# Fitting a nanobody to a Streptomyces cold shock domain protein

A surface that mixes exposed nonpolar side chains with charges of both signs poses a double problem: a binder must cover the greasy parts without stranding a charge away from water or a partner. This site on a cold shock domain-containing protein from Streptomyces is such a surface, with a helix bearing tryptophan and valine flanked by loops carrying arginine and aspartate.

Target sequence: MPRGTVKWFGPDEGYGVIVRNGGEPDAIVYFSAIQMCCRARGLMTGDKVSFDVMADSEGVRAENVRRTEPGCWASRVDDPP

Starting nanobody: EVQLVESGGGLVRAGGSLRLSCAASLRNVSGYTIALGWFRQDPGKEREFVAAISGSGTRTSYPDSVKGRFTISKDNARNAVYLQMNNLKPEDTAVYYCAVHLRSRSTGDAEDYWGQGTQVTVSS

This is the structural model for those sequences.
């Protein structure tokens, strides 16, 4: 499973950049590609993530992005209405 | 800006108790807390889940390794979360981190914040 660290994510811009482990080229992450945790999604600089890699002539994009160290720990006590 | 400051760590003999505190400062943050928690970490390893409490304070969760010995609680008036650790064992030795999972009011984004950690050392 491809892994990396969030270099930055711009909530106003709706995308960010992941530095992939193993020296692979950086991947673009769009807000819509981030998995939800407790009905919210988002990334912060320094987050450890796993994802699927989509590569084409336009570049490298991350899909199904989720935090991993730790993952969605808040779900253990999520208290939805 | 979110700041989390842990305190209450130290050296204690096996079988002893410690109470960790985490003071949360949510300066200029528009959002609400979904969950608060405690993690611990040995060097070179992933952070290990220790305890979580819901933002409302009505739900808690613990792994089997600490269940019955550790209790998470919160004080909404002081914006603080605590970890009462009883019957401590040498394997509980670690750096303990406070964590908060927020939902941003302005963007709806999920945000995780972490403290700098406090050392807990349990001697045999």
């Amino acid at each position: 499973m491809p892994r990396g660290t969030v270099k930055w994510f711009g909530p106003d811009e709706g995308y960010g950049v992941i530095v992939r482990n193993g020296g692979e080229p950086d991947a673009i992450v769009y807000f819509s590609a981030i998995q939800m945790c407790c009905r919210a999604r988002g990334l912060m600089t320094g987050d450890k993530v796993s994802f699927d890699v989509m590569a084409d002539s336009e570049g490298v994009r991350a899909e199904n992005v989720r935090r991993t160290e730790p993952g969605c720990w808040a779900s253990r006590v999520d208290d939805p209405p | 800006e979110v700041q989390l400051v842990e305190s209450g760590g130290g050296l204690v003999r096996a079988g002893g108790s410690l109470r960790l505190s985490c003071a949360a400062s949510l300066r200029n943050v528009s959002g609400y807390t979904i969950a608060l928690g405690w993690f611990r970490q040995d060097p070179g390893k992933e952070r290990e889940f220790v305890a979580a409490i819901s933002g409302s304070g009505t739900r808690t969760s613990y792994p089997d390794s600490v269940k019955g010995r550790f209790t998470i609680s919160k004080d909404n008036a002081r914006n603080a979360v605590y970890l009462q650790m009883n019957n401590l064992k040498p394997e509980d030795t670690a750096v303990y981190y406070c964590a908060v999972h927020l939902r941003s009011r302005s963007t709806g984004d999920a945000e995780d914040y972490w403290g700098q950690g406090t050392q807990v050392t349990v001697s045999s």

Every structure and every verdict on binding here comes from computation rather than experiment. Numbering runs sequentially along each chain, not by an antibody scheme. Each candidate is made from, and compared with, the best design so far, called the working design.

## Candidate 1

Could S54Q/G108Q/A110E give the binder a tighter predicted hold on the target?

Result: No, a looser hold is predicted, and the starting design stays. Beforehand, binder S54 in CDR2 rests against target V77. In CDR3, G108 grazes target A40 and R41, while A110 contacts both and shares a backbone hydrogen bond with R41. The candidate has no reliable pose. Three larger side chains may crowd these spots, but none can be blamed individually.

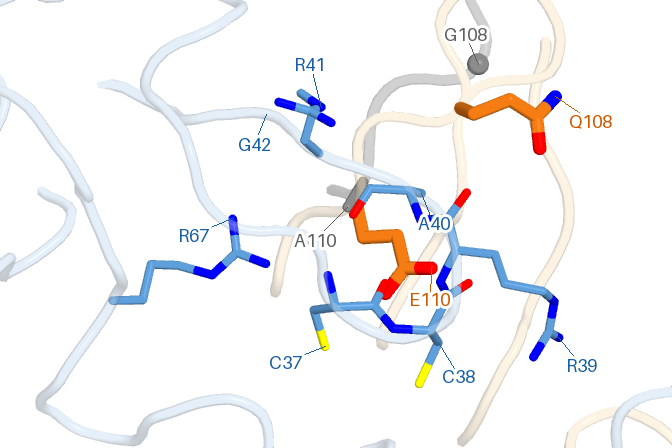
A110E and G108Q overlaid on the earlier pose near target A40 and R41, with old side chains gray, new ones orange and target residues blue. The close-ups each come from a single predicted structure, whose polar contacts are dashed; a bond that most other predictions lack is treated as absent in the text.

## Candidate 2

How does T60K affect this binder compared with the working design?

Result: It is predicted to roughly match the working design and is not kept. Threonine and lysine at this CDR2 position both only brush target V77, which suggests that the side chain contributes little to the interface.

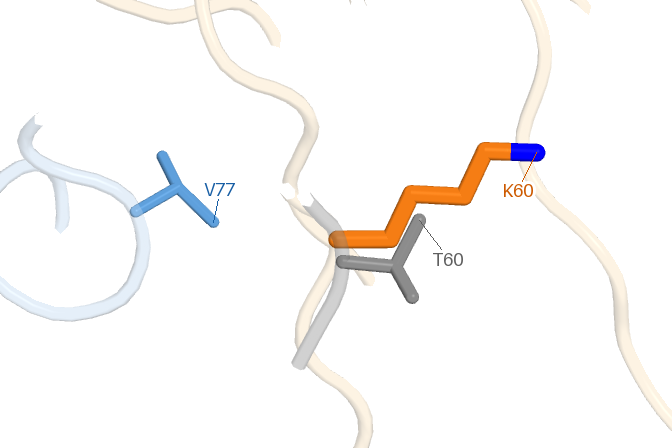
T60K beside target V77.

## Candidate 3

Will R103L let the modelled binder engage the target more strongly?

Result: No, weaker engagement is predicted, so arginine stays. Binder R103 in CDR3 lies against target A40, whereas the leucine variant cannot be placed with confidence. Leucine might seem a natural partner for alanine, so the loss suggests that arginine's reach or polar end matters here.

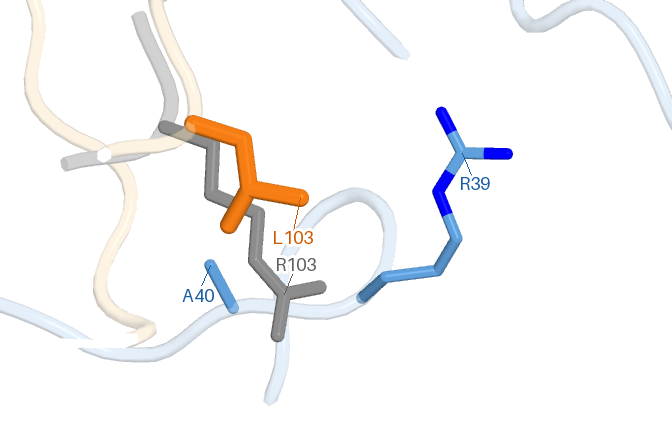
R103L near target R39 and A40.

## Candidate 4

Does D112S disrupt the binder's predicted association with the target?

Result: Yes, association is predicted to suffer, and the swap is dropped. Binder D112 in CDR3 forms a salt bridge with target R67 and a hydrogen bond with target W73. No dependable pose emerges with serine, which is shorter and uncharged. A carboxylate that serves both partners is probably what it fails to replace.

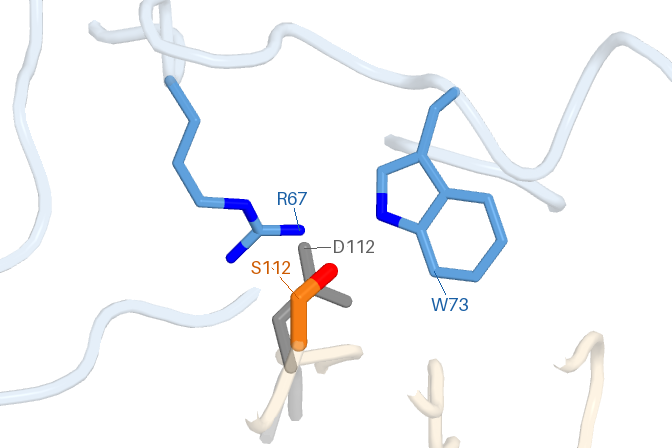
D112S overlaid on the earlier pose, with target R67 and W73.

## Candidate 5

Could T58R/D112E/Y113L tighten the binder's modelled hold?

Result: Yes, a tighter hold is predicted, and this becomes the working design. In CDR2, R58 turns threonine's hydrogen bond with target D79 into a salt bridge. In CDR3, E112 keeps the links to target R67 and W73, and its longer chain also lies against that tryptophan.

There are apparent costs: binder L113 loses tyrosine's steady contact with target M44, and binder R103 now sits near the like charge of target R39. The new salt bridge and packing plausibly outweigh these, though their shares cannot be separated.

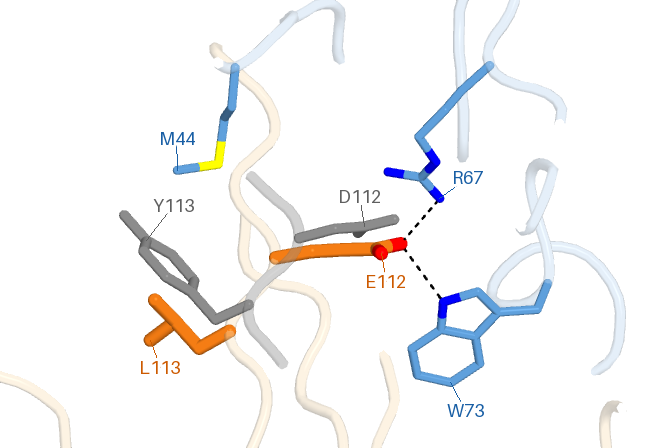
D112E and Y113L with target M44, R67 and W73.

## Candidate 6

How does I34R/S56D/S61T compare with the working design?

Result: It is predicted to fall far short and is discarded. Before the swaps, binder I34 in CDR1 touches target C38. In CDR2, S56 hydrogen-bonds to target D79, and S61 skims target R76 and V77. The new arrangement is uncertain, but D56 could repel target D79, and R34 brings a charge to a nonpolar contact.

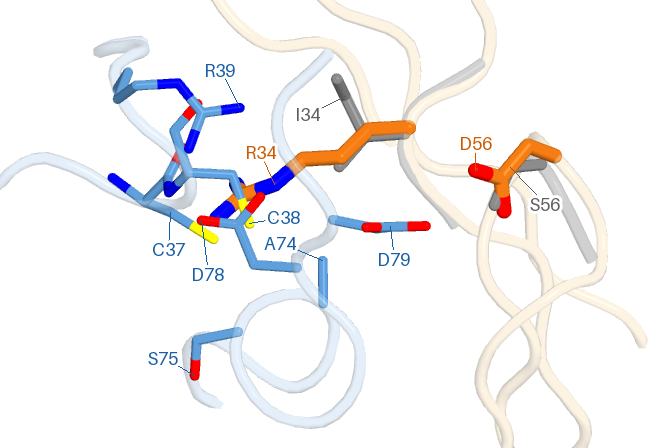
I34R and S56D overlaid on the earlier pose near target C38, R39, D78 and D79.

## Candidate 7

Will S61D/A99F/A110S strengthen predicted engagement with the target?

Result: No, much weaker engagement is expected, and the working design stands. Binder A99 in CDR3 nestles against target W73, A110 meets target A40 and R41, and S61 lightly touches target R76 and V77. Phenylalanine may be too bulky for alanine's place beside the tryptophan, though with three swaps and no trustworthy pose this remains an inference.

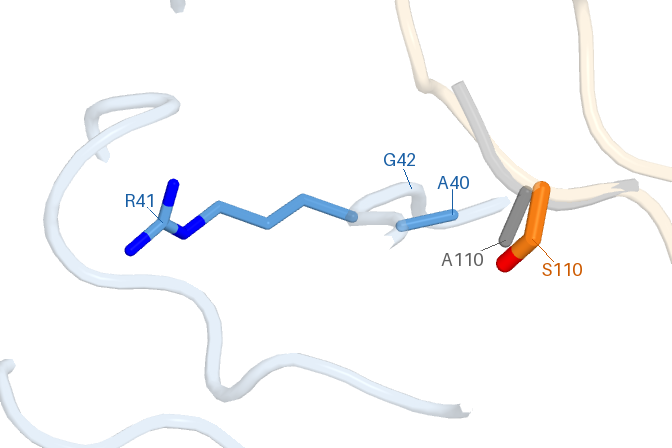
A110S overlaid on the earlier pose, with target A40, R41 and G42.

## Candidate 8

Does I53F/R103N/E112Q disrupt the modelled association?

Result: Yes, severe disruption is predicted, so none of the swaps is kept. Binder I53 in CDR2 only grazes target V77, R103 contacts target A40, and E112 links target R67 and W73. The candidate's own contacts are unresolved. Glutamine has glutamate's shape but cannot form its salt bridge, a possible cost that echoes D112S. Shortening residue 103 or enlarging residue 53 may also hurt.

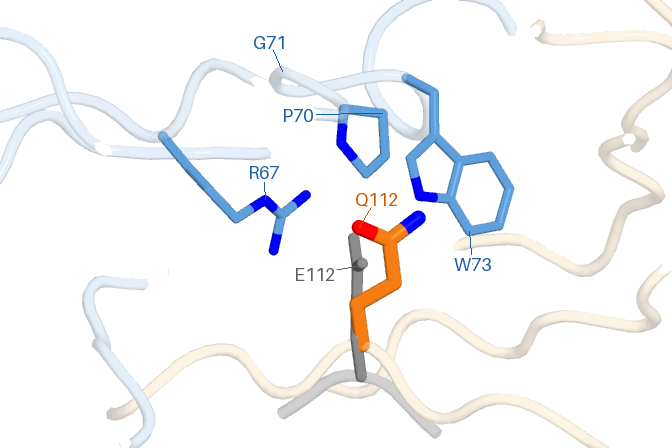
E112Q overlaid on the earlier pose near target R67, P70 and W73.

## Candidate 9

Could A35L/R58Y/D109Y give the binder a firmer computed grip?

Result: No, a looser grip is predicted, and the candidate is set aside. In CDR3, Y109 covers target F9, P11, F31 and G42, where aspartate made only glancing contacts. Binder R103 also gains contacts with target C38 and a salt bridge to target D78.

However, binder Y58 loses the salt bridge to target D79. In CDR1, L35 keeps alanine's contact with target A74 but trades W73 for V77 and D78. Binder I34, S56 and A99 lose target C38, D79 and W73, respectively. The new contacts apparently fail to repay these losses.

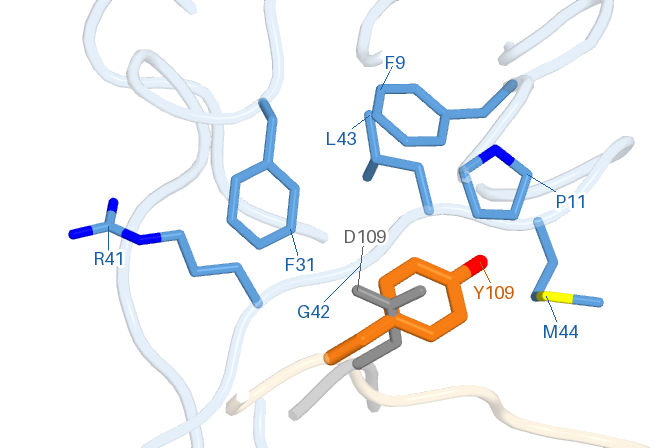
D109Y among target F9, P11, F31 and G42.

## Candidate 10

How does A35V/H101R/E112D fare against the working design?

Result: It is predicted to do far worse and is not adopted. Binder A35 and the CDR3 residue H101 both sit against target W73 and A74, with H101 also reaching target C37. No convincing pose is found after the swaps. Branched valine and long, charged arginine may fit the helix poorly, while aspartate at binder position 112 may give up glutamate's added packing.

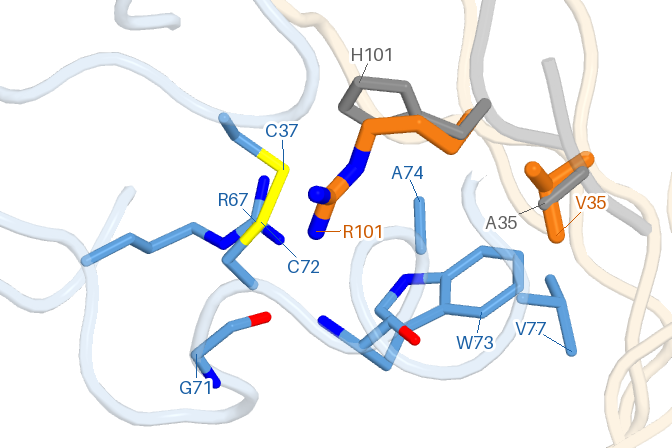
H101R and A35V overlaid on the earlier pose near target C37, W73 and A74.

## Candidate 11

Will A35W/R103Y/D109W let the binder engage more strongly in the model?

Result: No, predicted engagement is far weaker, and the working design is unchanged. Large rings replace binder A35 against target W73 and A74, binder R103 against target A40, and binder D109 near target P11 and F31. The candidate cannot be reliably positioned. Crowding at binder position 35 would fit the leucine and valine results, although none of those swaps is tested alone.

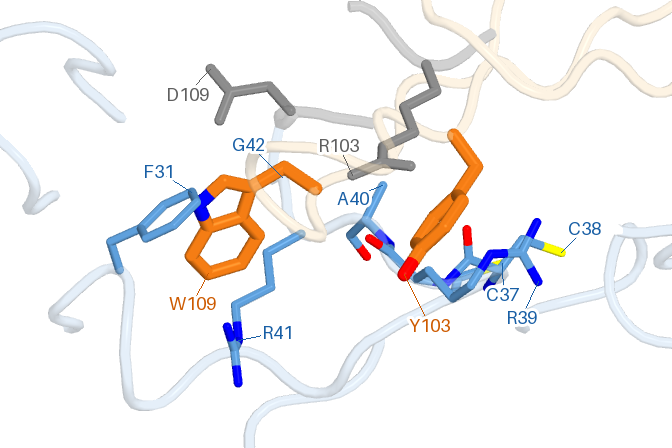
D109W and R103Y overlaid on the earlier pose near target F31, R39, A40 and R41.

## Candidate 12

Does R103K/D109Q/A110G disrupt the computed association?

Result: No, association is predicted to improve, and all three swaps enter the working design. Binder K103 keeps the contact with target A40 and hydrogen-bonds to the backbone of target R39, without arginine's close approach of like charges. Binder Q109 settles against target P11. Binder G110 gives up alanine's packing but preserves the backbone hydrogen bond with target R41. Less repulsion and a closer fit at the proline could explain the gain, but no single swap can claim it.

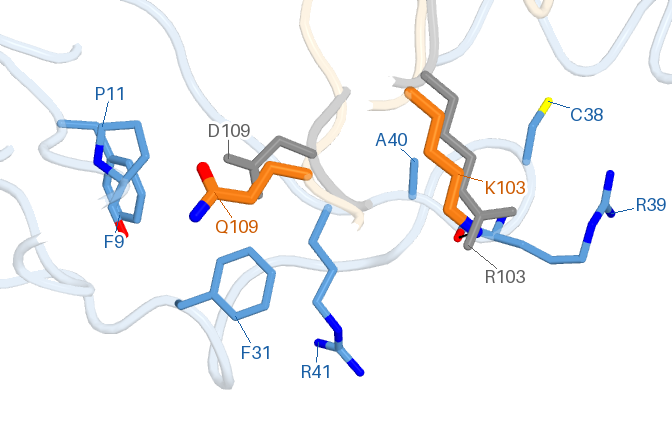
D109Q and R103K with target P11, F31, R39 and A40.

## Candidate 13

Could L113Y give the binder a tighter predicted hold?

Result: Yes, the modelled hold is tighter, and tyrosine is carried forward. Binder L113 hardly reaches target M44, whereas the restored Y113 lies against it. Aromatic rings often pair well with methionine's polarizable sulfur. This lone swap suggests that candidate 5 improves despite Y113L: a successful combination can hide a harmful change.

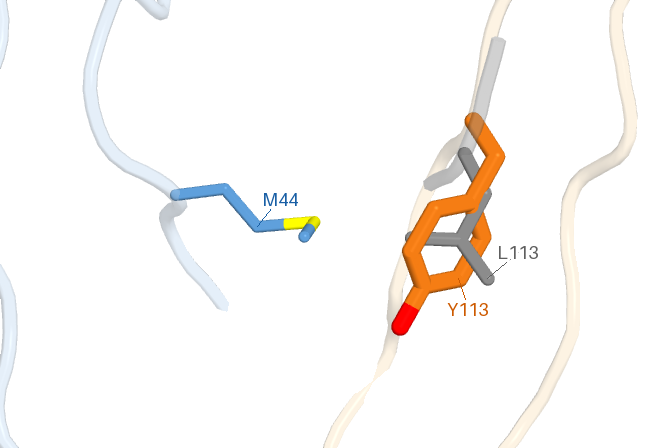
L113Y beside target M44.

## Candidate 14

How does G37F/H101M/K103A measure up to the working design?

Result: It is expected to underperform by a wide margin and is dropped. Binder G37 in CDR1 sits just within reach of target W73, H101 contacts target C37, W73 and A74, and K103 meets target A40. Without a credible new pose, the cause is uncertain. Phenylalanine may crowd the tryptophan, while the other swaps remove histidine's ring and lysine's reach and charge.

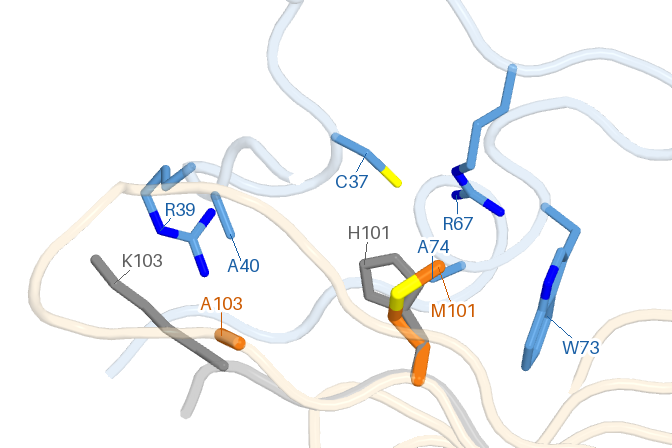
H101M and K103A overlaid on the earlier pose near target C37, A40, W73 and A74.

## Candidate 15

Will I34V/S56K/E112L make the predicted engagement stronger?

Result: No, it is computed to be much weaker, and the working design remains. The swaps alter binder I34 against target C38, binder S56 at target D79, and binder E112 at target R67 and W73. The variant finds no clear placement. Lysine could in principle pair with target D79, but leucine can make neither of glutamate's polar links, again suggesting a need for an acid at binder position 112.

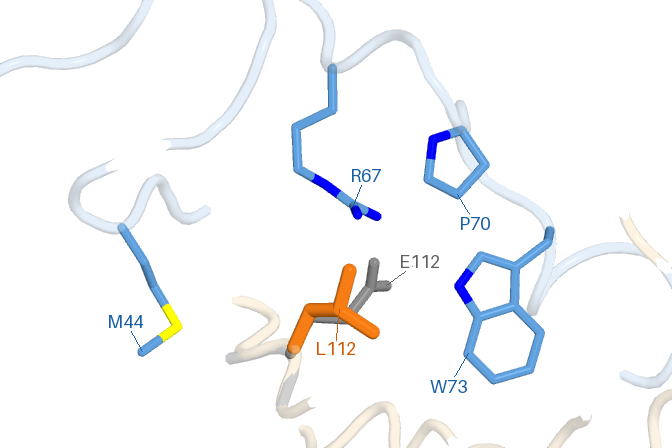
E112L overlaid on the earlier pose, with target M44, R67, P70 and W73.

## Candidate 16

Does S54R/E111V/Y113R disrupt association in the model?

Result: Yes, the predicted disruption is large, and the swaps are rejected. Binder R54 keeps serine's contact with target V77 and gains a salt bridge to target D79, but binder S56 loses its hydrogen bond to that aspartate and binder R59 its packing there. In CDR3, V111 loses glutamate's contact with target M44, while R113 still touches it without an aromatic ring. The added salt bridge may merely displace existing contacts while the methionine becomes less well covered.

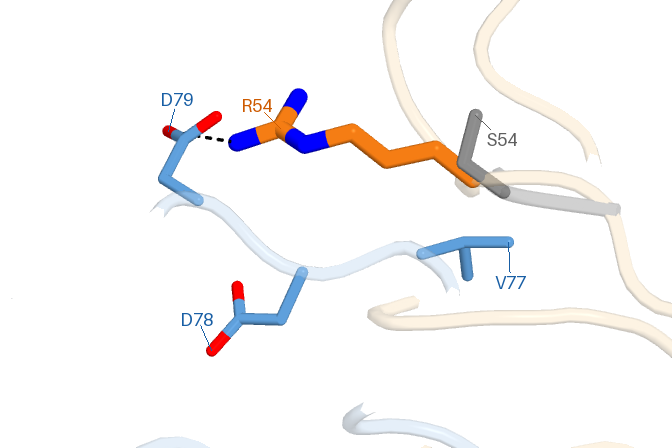
S54R with target V77, D78 and D79.

## Candidate 17

How does R58G/R59V/E112D affect the binder relative to the working design?

Result: It is predicted to perform far worse and is not kept. Binder G58 loses the salt bridge to target D79. Its CDR2 neighbour V59 still touches target V77 and D79, but lacks arginine's salt bridge to D79 and hydrogen bond to the D78 backbone. Binder D112 retains the hydrogen bond to target W73 but loses the packing there and the bridge to target R67, although aspartate makes that bridge in the starting design. The combined loss of charge pairs is the likely cause.

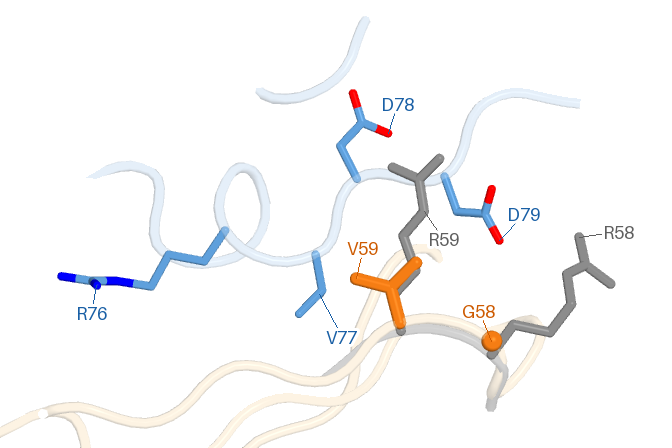
R59V and R58G near target V77, D78 and D79.

## The resulting design

Candidate 13 is the overall best, with a confidently modelled interface and far better predicted binding than the start. It carries T58R/R103K/D109Q/A110G/D112E.

Final sequence: EVQLVESGGGLVRAGGSLRLSCAASLRNVSGYTIALGWFRQDPGKEREFVAAISGSGRRTSYPDSVKGRFTISKDNARNAVYLQMNNLKPEDTAVYYCAVHLKSRSTGQGEEYWGQGTQVTVSS

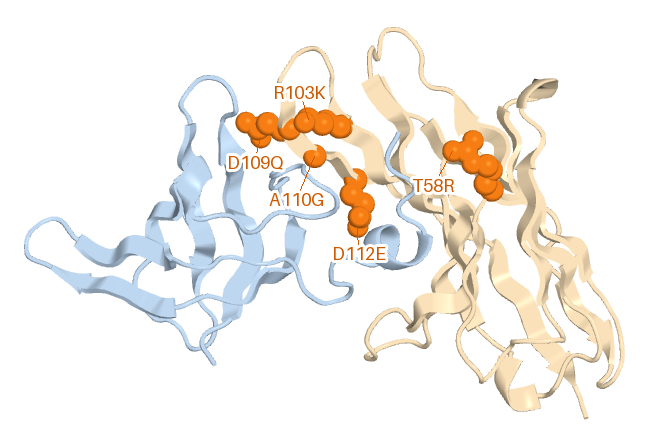
The whole final complex, with the target pale blue, the binder pale orange and side chains that differ from the start as orange spheres.

## What this target wants from a binder

The predictions favor a close fit around target W73, supplied by binder A35, A52, A99, H101 and framework F39. On either side they favor complementary charges: an acid at binder position 112, glutamate in the best design, for target R67 and W73, and arginines at binder positions 58 and 59, alongside S56, for target D79.

Elsewhere in CDR3, tyrosine is preferred to leucine at 113, joining binder E111 against target M44. The favored designs also keep a long, basic residue at binder position 103 and a small one at 110, whose backbone pairs with target R41.

The predictions argue against removing the acid at binder position 112 or placing leucine at 103. More tentatively, since the evidence comes from combined swaps, they discourage adding bulk around target W73, setting an acid beside target D79, and gaining new contacts at the expense of established ones.